# Fitting a minibinder to methyltransferase H

How does a small helical protein cover a surface where oily side chains lie among charged ones? Burying hydrocarbon is favorable, but every polar group taken out of water needs a new partner. Our 63-residue minibinder meets this problem on ribosomal RNA large subunit methyltransferase H from a Hyphomicrobiales bacterium. All structures and binding effects here are inferred by computation, not observed.

Target sequence: MRISVAAVGRLKTGAEKSLAADYFERTQGLCRKAGITKIAITELQESRAAEAKLRLADEGAALAAAVPPQAFRIVLDERGKAMTSEAFTDLIRKRQQEATADLAFLIGGPDGHSPQIRDSSNLLMAFGPATWPHRLVRIMLLEQIYRAVTIMVNHPYHRP

Starting binder: DDDDDDEAVDVLVEFFRYLLDRGRFDWERAIAQMAEAYEEVKRNGADRDRVDALFREFVRENE

Each step makes substitutions in the reference, the best design so far. Residues belong to the binder unless identified as the target's.

## Step 1

Q: Is Phe16 to Lys, with Phe25 to Val and Tyr38 to Glu, a predicted upgrade over the starting design?

A: No, it is a large predicted downgrade. In the first helix, Phe16 rests against target Leu19, Ile139 and Met140; in the second, Tyr38 meets target Trp132 and Pro133. The variant cannot be placed reliably, but charges facing these oily patches are a plausible cause.

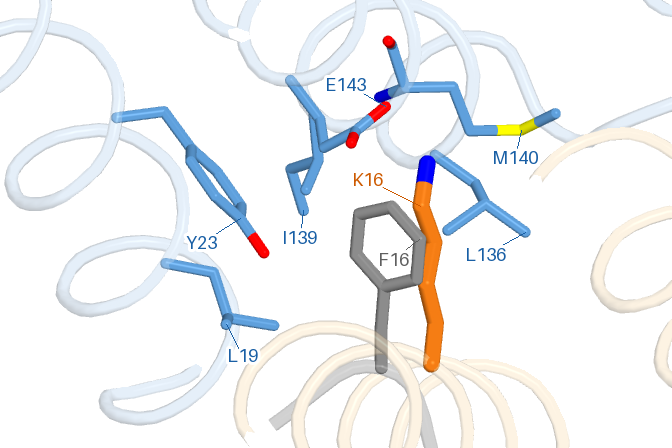
Phe16 to Lys near target Leu19, Ile139 and Met140, with the old side chain gray, the new one orange and target residues blue. The close-ups each come from a single predicted structure, whose polar contacts are dashed; some don't hold up in repeat predictions, and the text doesn't count them.

## Step 2

Q: With Leu20 to Asn and Glu28 to Asp, is binding expected to be tighter?

A: No, it is modelled as about equally tight, so the reference stands. Asn20 hydrogen-bonds to target Asp22 and Tyr23, perhaps offsetting lost packing against target Arg26. The shorter Asp28 misses the backbone of target Ser85.

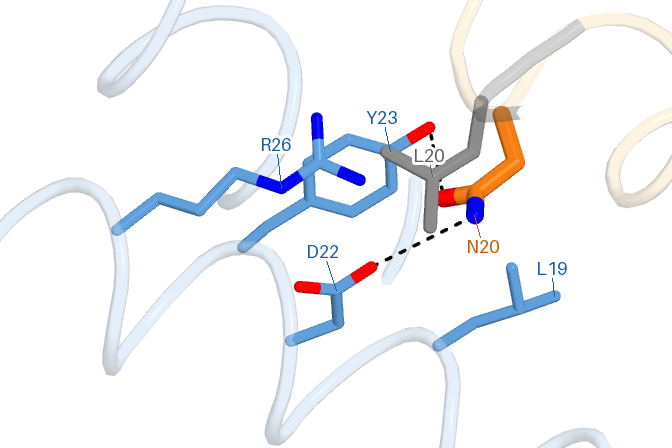
Leu20 to Asn beside target Leu19, Asp22, Tyr23 and Arg26.

## Step 3

Q: Evaluate Phe16 to Met with Arg17 to Ala: better, worse or equivalent in prediction?

A: Equivalent, and neither is kept. Met16 still covers target Ile139 and Met140, suggesting that a ring is dispensable here. Ala17 gives up a salt bridge to target Asp22, with no evident net cost.

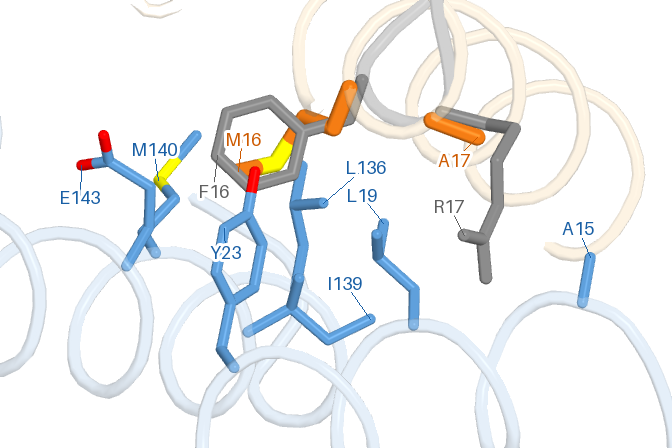
Phe16 to Met and Arg17 to Ala near target Leu19, Ile139 and Met140.

## Step 4

Q: Could Leu12 to Met, Phe25 to Tyr and Ile31 to Glu weaken the modelled interaction?

A: Unlikely; they are predicted to strengthen it, and all three enter the reference. In the loop, Phe25 only leans on target Arg147, whereas Tyr25, with its added hydroxyl, hydrogen-bonds to target Glu143, Arg147 and Tyr157. Glu31 bonds to the backbone of target Gly128, and Met12 keeps leucine's partners. The credit cannot be divided among them.

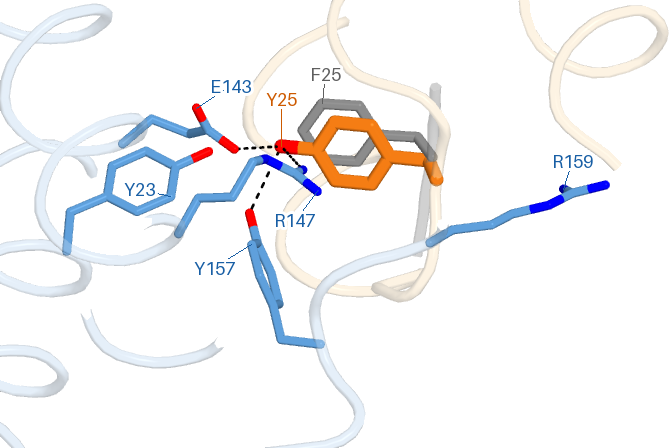
Phe25 to Tyr among target Glu143, Arg147 and Tyr157.

## Step 5

Q: If we change Asp6 to Tyr, Tyr25 to Phe and Tyr38 to Trp, do we lose predicted affinity?

A: Yes, computed affinity falls sharply. Phe25 forfeits tyrosine's hydrogen bonds, and neutral Tyr6 cannot replace the salt bridges to target Lys12 and Arg135. A new bond from Trp38 to the backbone of target Thr131 apparently fails to compensate.

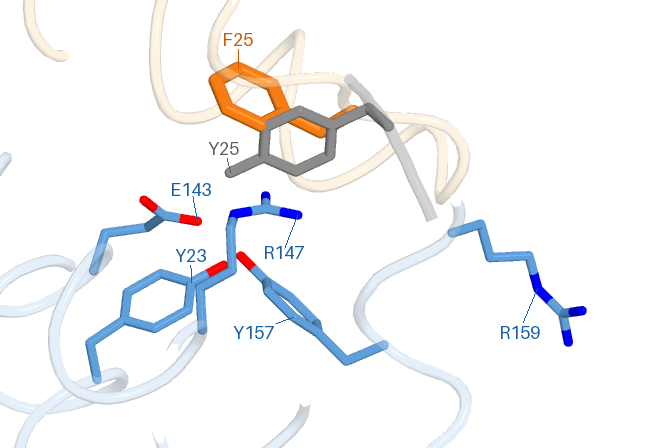
Tyr25 to Phe among target Glu143, Arg147 and Tyr157.

## Step 6

Q: True or false: Val9 to Gln, Glu28 to Lys and Glu31 to Gln would boost computed affinity.

A: False; predicted affinity goes far down. Lys28 loses glutamate's hold on target Thr84 and Ser85. Gln9 bonds to target Arg135 but puts an amide against nonpolar target Pro133 and Leu136, which may be costly.

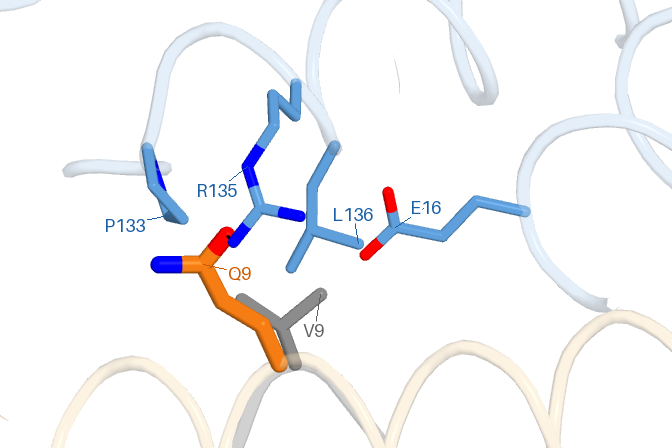
Val9 to Gln beside target Pro133, Arg135 and Leu136.

## Step 7

Q: Is Arg17 to Met with Leu20 to Gln an expected upgrade for binding?

A: No, it is a predicted downgrade. Met17 cannot reproduce arginine's polar links to target Ser18 and Asp22. Gln20 bonds to that aspartate but abandons leucine's packing against target Tyr23 and Arg26.

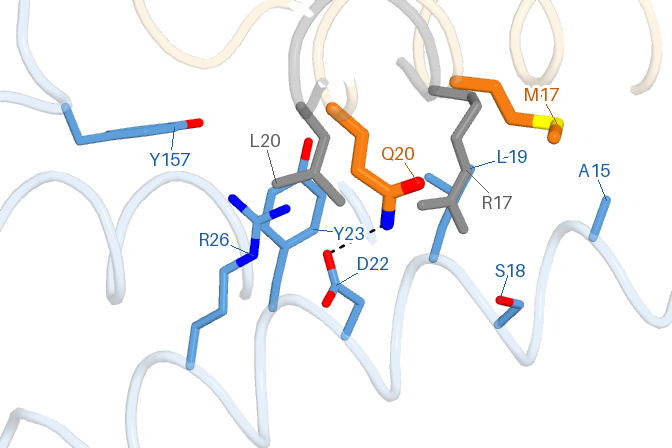
Leu20 to Gln and Arg17 to Met near target Ser18, Asp22, Tyr23 and Arg26.

## Step 8

Q: Does the variant with Val9 to Ile and Glu31 to Leu bind more tightly in the model?

A: Yes, tighter binding is predicted, and it becomes the reference. Leu31 trades a hydrogen bond for contact with target Phe127, Trp132 and Met140, a nonpolar cluster that probably suits it better than a carboxylate. Ile9 offers valine's partners a little more hydrocarbon. Either or both may help.

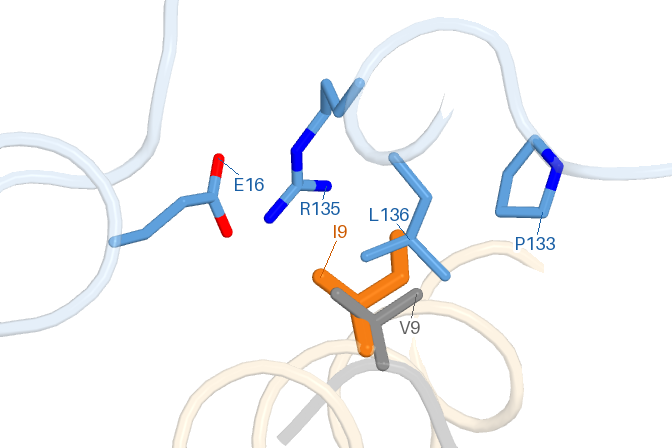
Val9 to Ile beside target Pro133, Arg135 and Leu136.

## Step 9

Q: Evaluate Phe16 to Tyr, Asp26 to Asn and Tyr38 to Phe: is the predicted binder better, worse or equivalent?

A: Worse, by computation. Tyr16 adds contact with target Glu143, Asn26 bonds to the backbone of target Pro160, and Phe38 keeps its neighbors. These contacts do not explain the decline.

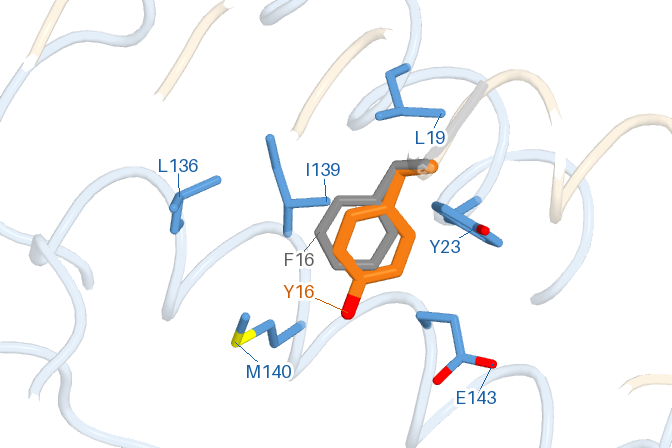
Phe16 to Tyr near target Leu19, Ile139, Met140 and Glu143.

## Step 10

Q: Could Arg22 to Phe, Arg24 to Gln and Glu28 to His weaken the computed interaction?

A: Yes, weakening is expected. Gln24 loses a backbone-to-backbone bond with target Tyr157, and neighboring Tyr25 loses its bonds to target Glu143 and Tyr157, suggesting a disturbed loop. His28 shifts toward target Met83, while Phe22 finds no lasting partner.

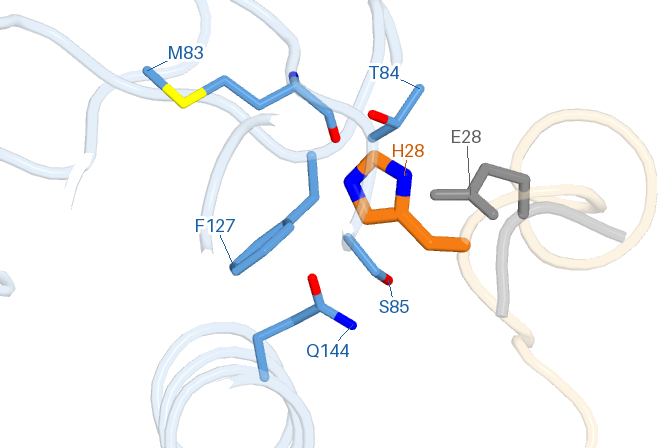
Glu28 to His beside target Met83, Thr84 and Ser85.

## Step 11

Q: If we change Asp10 to Gln, Val13 to Arg and Tyr25 to Pro, does modelled affinity suffer?

A: Yes, predicted affinity falls steeply, and no dependable bound arrangement emerges. We can only infer why: Gln10 removes the charge paired with target Lys12, Arg13 may crowd target Ala15 and Glu16, and proline lacks tyrosine's aromatic ring and hydroxyl.

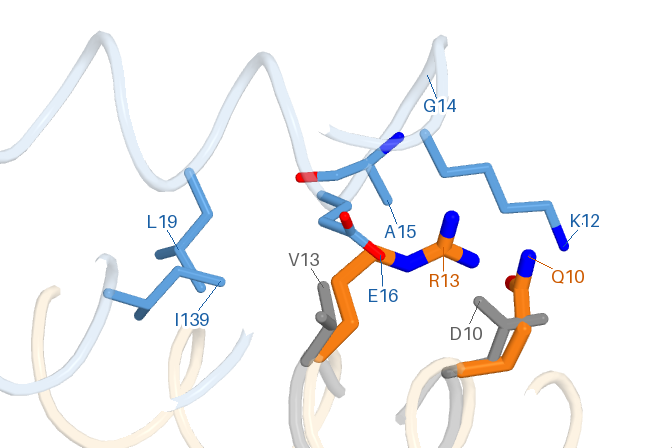
Val13 to Arg and Asp10 to Gln, overlaid on the reference's pose, near target Lys12, Ala15 and Glu16.

## Step 12

Q: True or false: Phe16 to Tyr with Leu20 to His would raise predicted affinity.

A: False; computed affinity drops greatly. His20 gains hydrogen bonds to target Asp22 and Arg26, yet Arg24 loses its backbone bond to target Tyr157. Burying new polar groups may cost more than it returns, though the contacts hardly explain so large a drop.

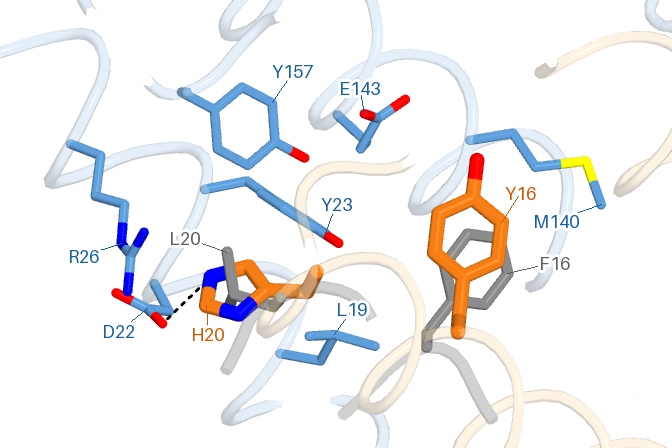
Leu20 to His and Phe16 to Tyr near target Leu19, Asp22, Arg26 and Glu143.

## Step 13

Q: Is Phe16 to Leu, with Glu28 to Asp and Tyr38 to Phe, a predicted upgrade over the reference?

A: Yes, it is a computed upgrade, and all three carry forward. Phe38 still covers target Trp132, Pro133 and Leu136, and Met12 gains contact with that tryptophan. However, Leu16 retains only target Leu19, and Asp28 only target Thr84. Smaller side chains may let the helices settle, but the contacts leave the cause unclear.

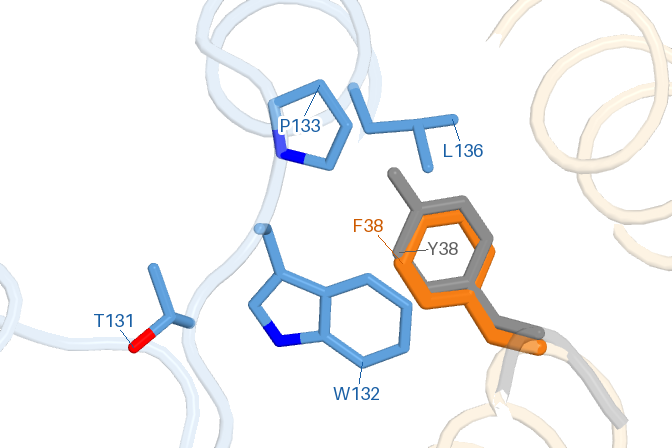
Tyr38 to Phe against target Trp132, Pro133 and Leu136.

## Step 14

Q: With Asp10 to Arg, Arg24 to Leu and Trp27 to Met, should we expect tighter binding?

A: No, modelled binding is far looser. The broad ring of Trp27 spans target Phe127, Met140, Glu143, Gln144 and Arg147; slender Met27 keeps only the glutamate and glutamine. Arg10 loses the salt bridge to target Lys12, and the loop sheds hydrogen bonds, so the damage may be shared.

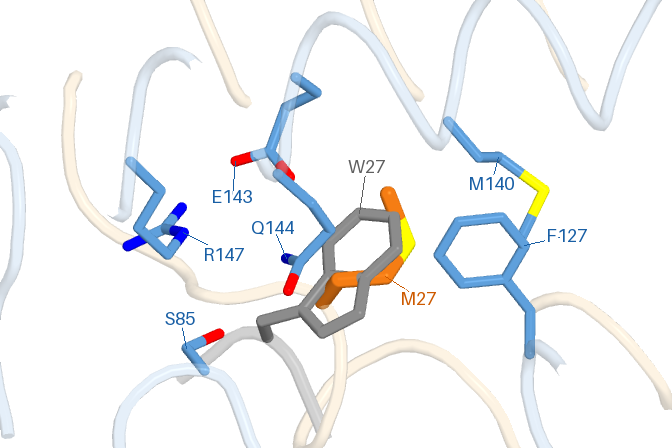
Trp27 to Met among target Phe127, Met140, Glu143, Gln144 and Arg147.

## Step 15

Q: Evaluate Met34 to Val with Phe38 to Val: better, worse or equivalent in the model?

A: A much worse predicted binder. Val34 picks up target Trp132, but Val38 seems too short to reach the patch that the ring covers, target Trp132, Pro133 and Leu136.

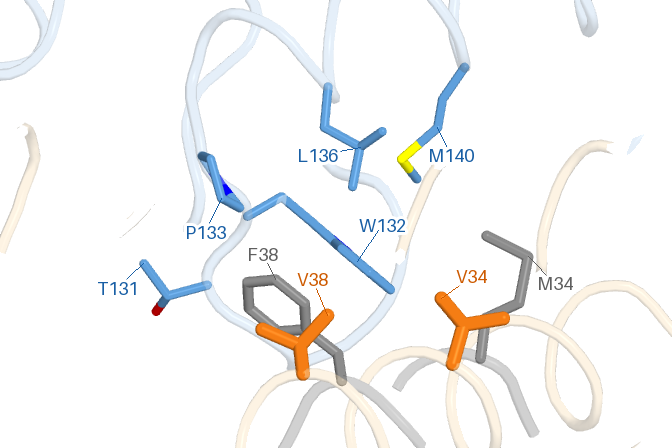
Phe38 to Val and Met34 to Val near target Trp132, Pro133 and Leu136.

## Step 16

Q: Could Arg17 to Glu, Ala35 to Lys and Glu63 to Gln weaken predicted binding?

A: Yes, the modelled interaction weakens. Glu17 loses the links to target Ser18 and Asp22, and its charge may repel the latter. Lys35 adds contact with target Ala130, while position 63 only grazes the target either way.

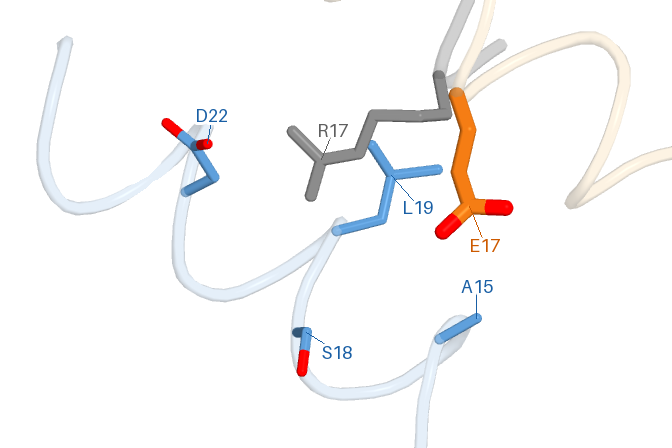
Arg17 to Glu beside target Ser18, Leu19 and Asp22.

## Step 17

Q: If we change Arg17 to Met, Leu20 to Ala and Asp28 to Asn, do we lose computed affinity?

A: Yes, predicted affinity falls. Met17 drops the salt bridge to target Asp22, little Ala20 cannot match leucine's reach across target Tyr23, Arg26 and Tyr157, and Asn28 merely brushes target Thr84.

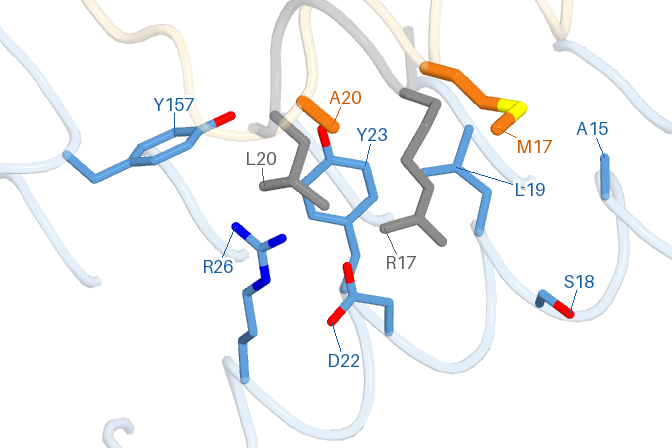
Leu20 to Ala and Arg17 to Met near target Asp22, Tyr23, Arg26 and Tyr157.

## What does this target want?

The best design comes from step 13 and is predicted to bind far better than the start. Its new residues are Ile9, Met12, Leu16, Tyr25, Asp28, Leu31 and Phe38.

Final binder: DDDDDDEAIDVMVEFLRYLLDRGRYDWDRALAQMAEAFEEVKRNGADRDRVDALFREFVRENE

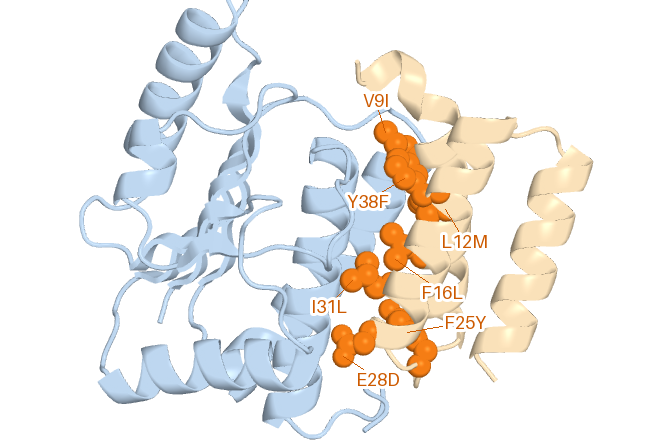
The final complex, with the target pale blue, the binder pale orange and side chains that differ from the start as orange spheres.

Because substitutions come in groups, preferences at single positions are inferences. The predictions favor a nonpolar face: Ile9, Met12, Leu31 and a ring at 38 around target Trp132, Pro133 and Leu136, with Trp27 against target Phe127 and Met140. Position 16 accepts Leu, Phe or Met near target Leu19. Leucine suits position 20, although Asn appears tolerated.

Around that face, they favor matched polar groups: Tyr25 bonding to target Glu143, Arg147 and Tyr157, Arg24 holding the adjacent target backbone, and acids at 6 and 10 facing target Lys12. An acid also suits position 28, and Arg17 pairs with target Asp22, though one variant manages without it.

The predictions disfavor designs that shrink the rings at 27 or 38, replace Tyr25, put Lys or Tyr at 16, or reverse the charges at 10, 17 or 28.